A surface that mixes exposed hydrophobic side chains with charged ones poses a double problem: a binder must cover the nonpolar patches without stranding the charges beside them. The target here, a bacterial hydrogenase maturation protease, offers such a site across several helices and loops, and its partner is an 88-residue helical minibinder. All structures and outcomes below are computed, not measured, and real binding may differ.

Target sequence: MNFENFLKDILSKYKKEEITFLGMGNPYRSDDGFGIEFVKKVKSLFQNSFTEFDNKDEVVLELCNNNDKGILIFVDVSDFEGKSGDLKILSYDEIEDIDKHFHKIPIKLYMKLLISSQKESYILAIKPKNLKSVNEPKLSEIVAVKLDEIVTRLKEFTTNER

Starting binder sequence: SEAEIEKVAHHRRLIRENKKLLLRGFELLWEVLRKDYYEEIIDEGKIEELIGILRELRRIFRDHPPSVEGLEEALRAVLEARDRNRRR

A model of the two together, with the target as the first chain:
């Protein structure tokens, strides 16, 4: 599912308050800061936007116990086949074999708890260009441009409902 | 259906009743995985505690078992590799 159709779909199903973004990653590892920067840019539109530094386990478990419908979208990097800056929406079943990539294990477990609690959950993944350690938060130009495009599209869809 | 509604309600009760166990499990899981990724020394007692928590969670959530196949076996392999390296 492409990103634009995914956004249209979730905005048609869910109020903004029912959408939770959870930004993952280390901002001092170049593009691994994508999820952190995403949350900073969308928090004014989506108040339920948190990073992994905002007590992430409680965010997940409280959503599991909420009786209302809801969706949690993890925002992270992923090294899927493609070009740097490409976006992919990953469902629980699309996450790669855990035996090869321990880094997604906690996210897959969160998603299992959410889905079993009748919540939707996905990963909004971007393919990174650069994951090297840096002294200050900095996205590669390709990833930074893509982030701005994503945020612009989100703003358009949330304000153009007439 | 009424059966599906009851299954979800039961699942949510299990989450609430075992919240401390879940929180500790995730804390250990993140620590072990980060230290393994950076090739740092991991407290073997924490790996053993994590394995125990994963087993307990699988027992508690048997209708919705965690789908992280091979995680327990991978963690045990880490322990076995470290034992071989230390025995000389």
């Amino acid at each position: 599912m492409n990103f634009e159709n995914f956004l249209k779909d979730i905005l048609s199903k869910y109020k903004k308050e029912e959408i939770t973004f959870l930004g993952m990653g280390n901002p001092y590892r170049s593009d691994d800061g994508f999820g952190i920067e995403f949350v900073k840019k969308v928090k004014s539109l989506f108040q339920n936007s948190f990073t992994e530094f905002d007590n992430k386990d409680e965010v997940v478990l409280e959503l599991c116990n909420n009786n209302d419908k809801g969706i949690l979208i993890f925002v992270d990097v992923s090294d899927f086949e493609g070009k740097s800056g490409d976006l992919k929406i990953l469902s629980y079943d699309e996450i790669e074999d855990i035996d090869k990539h321990f880094h997604k294990i906690p996210i897959k477990l969160y998603m299992k708890l959410l889905i079993s609690s009748q919540k939707e959950s996905y990963i909004l993944a971007i393919k990174p260009k650069n994951l090297k350690s840096v002294n200050e938060p900095k996205l590669s130009e390709i990833v930074a441009v893509k982030l701005d495009e994503i945020v612009t599209r989100l703003k358009e869809f949330t304000t153009n409902e007439r | 259906s009424e059966a599906e509604i009851e299954k979800v309600a039961h699942h949510r009760r299990l989450i609430r009743e075992n919240k401390k166990l879940l929180l500790r499990g995730f804390e250990l899981l993140w620590e072990v995985l980060r230290k393994d990724y950076y090739e740092e020394i991991i407290d073997e007692g924490k790996i053993e505690e994590l394995i125990g928590i994963l087993r307990e969670l699988r027992r508690i959530f048997r209708d919705h078992p965690p789908s992280v196949e091979g995680l327990e076996e991978a963690l045990r392999a880490v322990l076995e590799a470290r034992d071989r390296n230390r025995r000389r």

Each round makes replacements in the working design, the best binder so far, and is judged against it.

In the first round, Phe26→Met + Arg34→Leu is computed to be strongly unfavorable. Phe26, in the binder's first helix, lies against target Asp57, Leu109, Tyr110 and Leu113; methionine reaches Leu61 but loses the other two leucines. Leu34 meanwhile gives up arginine's salt bridge to target Glu52. Either loss could be responsible, and the starting design stays.

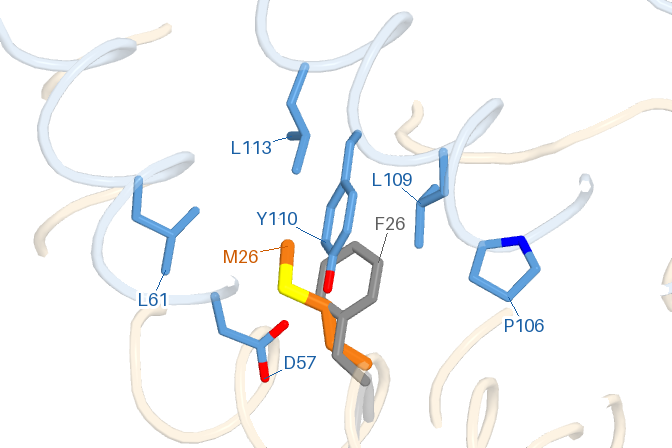
Phe26→Met near target Leu109, Tyr110 and Leu113, with the old side chain gray, the new one orange and target residues blue. Only one of the repeated predictions is pictured each time, with dashes for its possible hydrogen bonds; the text counts only contacts that most of the models share.

Trp30→Leu + Tyr38→Asp is predicted to be severely damaging, leaving no reliable binding mode. Binder Trp30 had covered target Met24, Lys56, Pro106 and Tyr110, hydrogen-bonding to the last, whereas Tyr38 only grazed the target. Losing the indole is a plausible cause, but the added charge could also contribute.

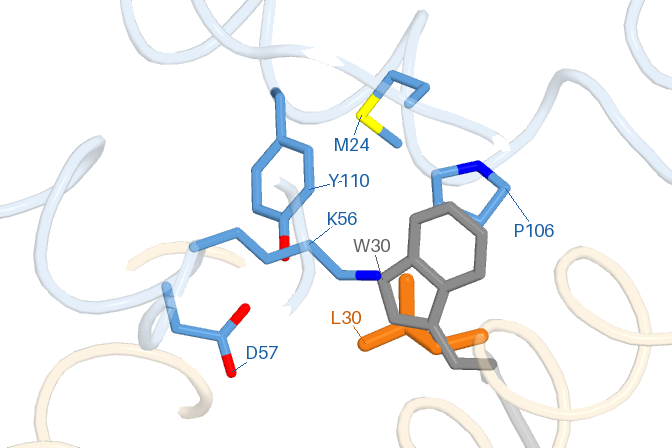
Trp30→Leu with target Met24, Lys56, Pro106 and Tyr110.

With Arg12→Asn + Ala74→Val, predicted affinity is essentially unchanged. Asparagine preserves the hydrogen bonds from binder position 12 to target Cys64 and Ser117, and valine, in the binder's third helix, meets target Phe102 as alanine did. The pair is not kept.

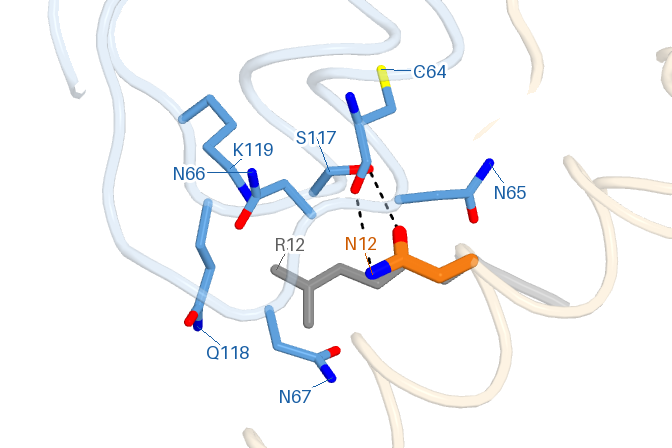
Arg12→Asn near target Cys64, Asn65 and Ser117.

The modelled interface deteriorates with Leu29→Gln + Tyr37→Val. Glutamine keeps leucine's contact with target Pro106 and adds Leu109, but brings a polar amide to nonpolar partners. Valine leaves target Arg29 for Phe102. The two effects cannot be separated.

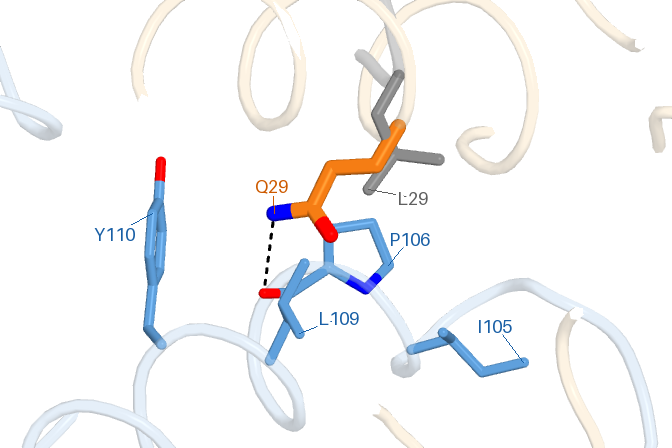
Leu29→Gln beside target Pro106 and Leu109.

Val68→Ala alone is predicted to destabilize the complex greatly, and no dependable pose remains. The valine rests on target Leu109 from the binder's third helix. Removing two methyl groups may weaken that hydrophobic contact or the binder's own packing.

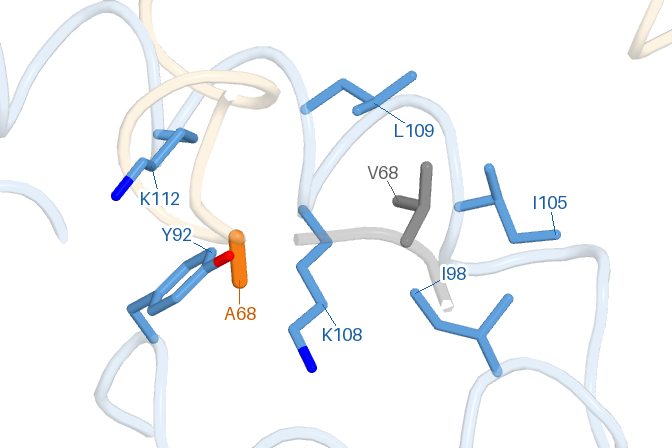
Val68→Ala laid onto the earlier pose, near target Ile105, Lys108 and Leu109.

Tyr37→Glu is computed to be favorable. Where tyrosine simply leaned on target Arg29, glutamate forms a salt bridge with it and also touches His103. Pairing a carboxylate with this positively charged loop residue probably explains the gain, and Glu37 enters the working design.

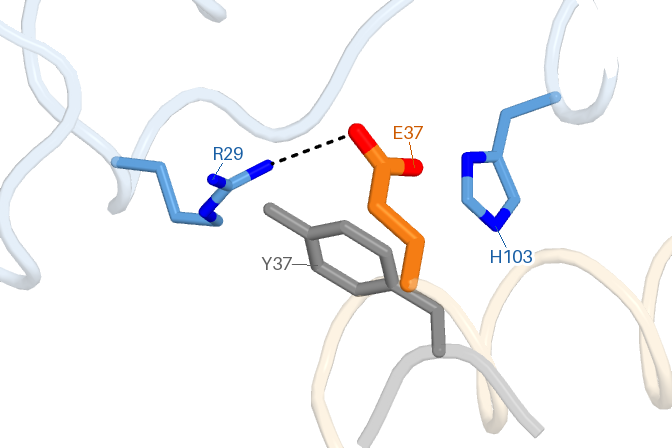
Tyr37→Glu with target Arg29 and His103.

Predicted affinity decreases sharply with Glu37→Asp. The charge is the same, but the side chain is one methylene shorter and makes no lasting target contact. Binder Asp36 takes over the salt bridge to target Arg29, apparently without compensating. Reach seems to matter, and glutamate stays.

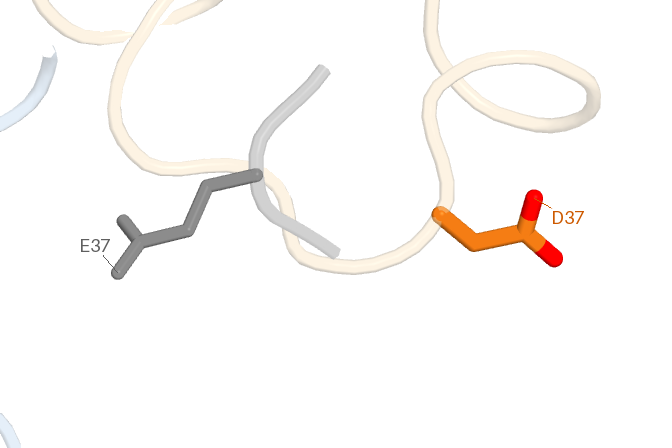
Glu37→Asp, with the old binder laid onto the new pose and no target residue near enough to draw.

Leu29→Arg is predicted to be tolerated, without advantage. The binder's new arginine keeps the contact with target Pro106, hydrogen-bonds to its backbone and touches Leu109. Its long aliphatic stem may stand in for leucine, while contacts elsewhere are both gained and lost. Leucine is retained.

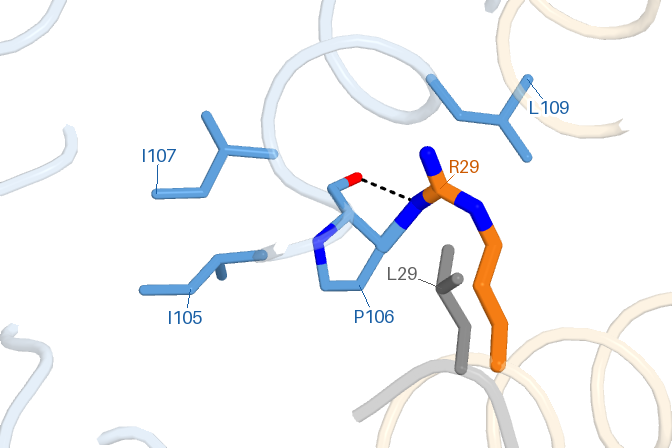
Binder Leu29→Arg near target Pro106 and Leu109.

The modelled interface improves with His11→Phe + Arg34→Glu. Phenylalanine trades histidine's hydrogen bonds to target Leu113 and Ser117 for nonpolar packing across Leu113, Ser116 and Ser117. Glu34 loses the salt bridge to target Glu52 and only brushes Phe102. Elsewhere, binder Glu69 pairs with target Lys112, and binder Glu37 now rests on Phe102. Neither replacement can be credited alone, and both are carried forward.

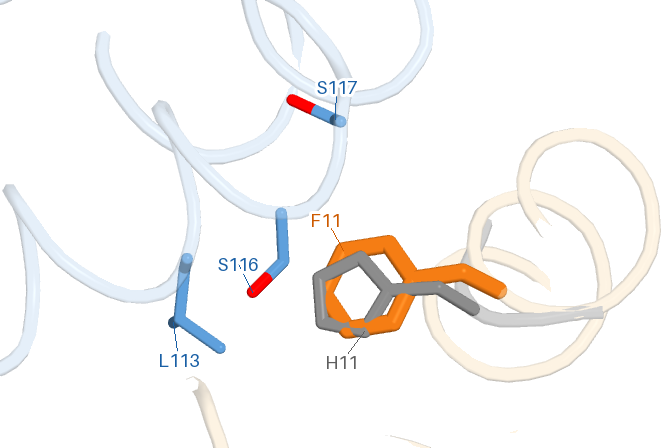
His11→Phe against target Leu113, Ser116 and Ser117.

Ile15→Trp is computed to be unfavorable. The isoleucine only skims target Leu61 and Asn65. Tryptophan reaches target Leu113, but binder Leu22 loses its contact with Leu61, so the bulky ring may be disturbing the seating of the first helix.

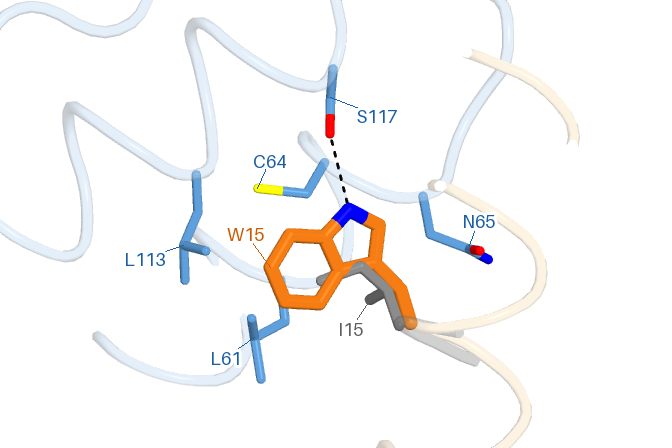
Ile15→Trp among target Leu61, Asn65 and Leu113.

Arg12→Leu + Ala77→Asp is predicted to be highly damaging, and the binder finds no convincing placement. A leucine side chain cannot supply arginine's hydrogen bonds to target Cys64, Asn67 and Ser117, which asparagine largely preserved. Aspartate puts a charge where alanine met hydrophobic target Ile105. Either mismatch might suffice.

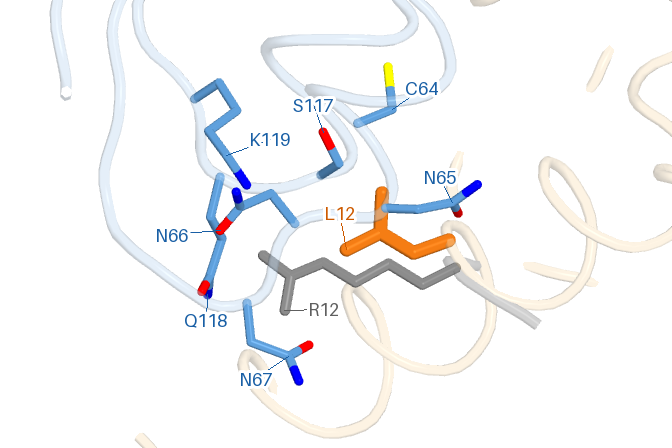
Arg12→Leu laid onto the earlier pose, near target Cys64, Asn67 and Ser117.

Glu73→Arg leaves predicted affinity about level and is not adopted. This third-helix position lies between opposite target charges: glutamate pairs with Lys108 while sitting near Glu96, and arginine does the reverse. Both hydrogen-bond to target Tyr92, so the exchange plausibly balances out.

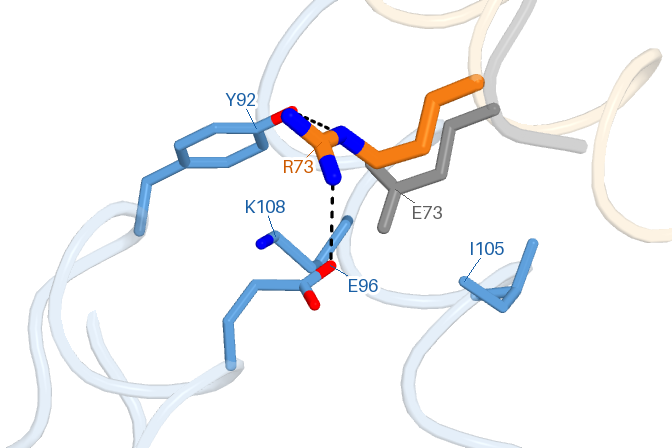
Glu73→Arg with target Tyr92, Glu96 and Lys108.

Phe11→His + Trp30→Gln is computed to be roughly neutral. Histidine still covers target Leu113 and Ser116 and hydrogen-bonds to Ser117. Glutamine replaces all of tryptophan's contacts with a hydrogen bond to target Lys56. The contacts do not readily explain so small a cost, but the indole is evidently dispensable in this combination. The working design stands.

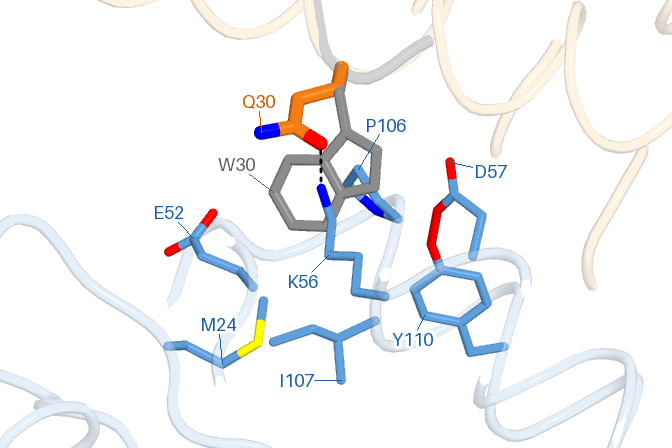
Trp30→Gln near target Lys56, Pro106 and Tyr110.

Phe11→Ser + Ile15→Leu is predicted to destabilize the complex severely, with no credible pose remaining. Serine is probably too small to cover target Leu113 and Ser116 as either ring does. Binder position 15 makes only marginal contact, though a contribution from leucine cannot be excluded.

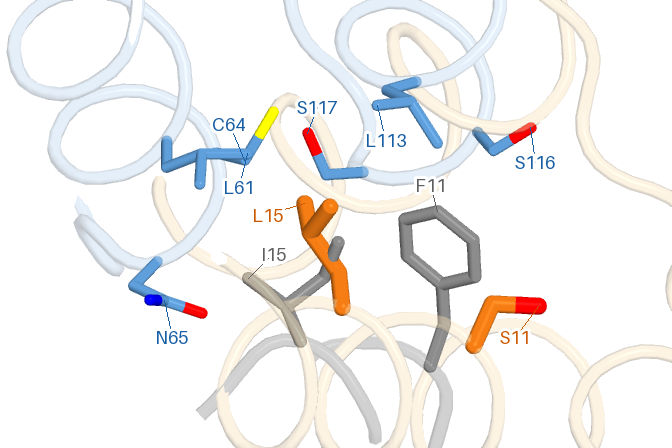
Phe11→Ser + Ile15→Leu laid onto the earlier pose, near target Leu61, Leu113 and Ser117.

Predicted affinity decreases with Leu23→Ala + Phe26→Pro. Alanine keeps target Asp57 but loses Glu58 and Leu61, and proline retains only Tyr110 of phenylalanine's four partners. Binder Trp30 also parts from target Tyr110. Both replacements remove nonpolar surface, and proline may additionally distort the helix.

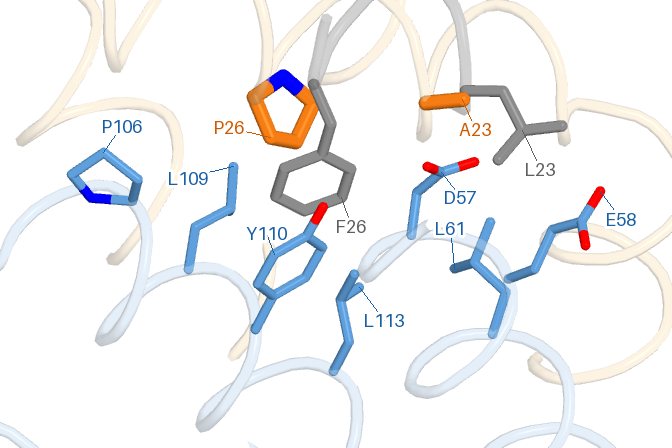
Leu23→Ala + Phe26→Pro with target Asp57, Leu61, Leu109 and Tyr110.

Trp30→Gln + Glu37→Tyr is predicted to be tolerated but no better, and is set aside. Glutamine again hydrogen-bonds to target Lys56. Tyrosine touches target His101 and Phe102, where glutamate touched only Phe102. Since Glu37 no longer pairs with target Arg29 in the working design, its charge may matter less here.

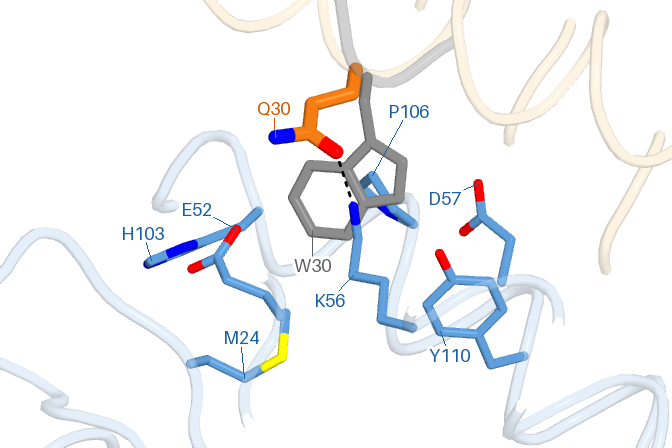
Trp30→Gln beside target Met24, Lys56 and Tyr110.

The modelled interface deteriorates with Phe26→His. The imidazole gains hydrogen bonds to target Asp57 and the Pro106 backbone, but loses Leu109 and Leu113, and binder Trp30 again leaves target Tyr110. The new polar contacts apparently do not repay the lost hydrophobic packing.

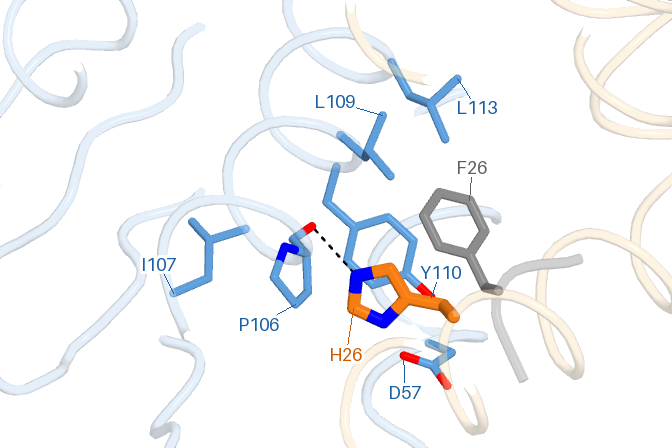
Phe26→His among target Asp57, Pro106, Leu109 and Leu113.

The best design overall therefore carries His11→Phe + Arg34→Glu + Tyr37→Glu. It is computed to be far more favorable than the start, with a confidently modelled interface.

Final binder sequence: SEAEIEKVAHFRRLIRENKKLLLRGFELLWEVLEKDEYEEIIDEGKIEELIGILRELRRIFRDHPPSVEGLEEALRAVLEARDRNRRR

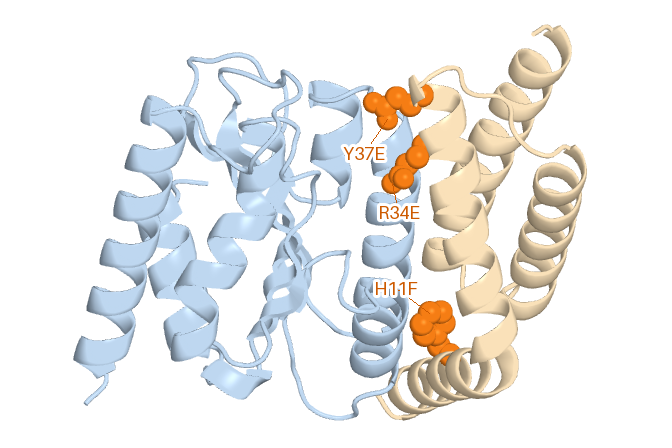
The final complex, with the target pale blue, the binder pale orange and side chains that differ from the start as orange spheres.

The predictions favor a binder whose first helix lays nonpolar side chains along target Leu61, Pro106, Leu109, Tyr110 and Leu113. Binder Phe26 is central, flanked by Leu22, Leu23, Leu29 and Leu33, and every variant that replaces it is predicted to be weaker. Position 11 appears to need a ring, phenylalanine or histidine, and position 12 a hydrogen-bond donor such as arginine or asparagine. Position 30 accepts tryptophan or, in the combinations tried, glutamine. At position 37 the predictions favor the reach of glutamate over aspartate, and Glu34 is supported only together with its accompanying replacements.

In the binder's third helix, valine is preferred to alanine at position 68, although it makes no clear target contact in the final model. Glu69 pairs with target Lys112, and position 73 takes either charge. The predictions disfavor tryptophan at position 15 and, less certainly because these come paired with other changes, proline within the first helix, a small residue at position 11 or 23, and an acid at position 77 facing target Ile105.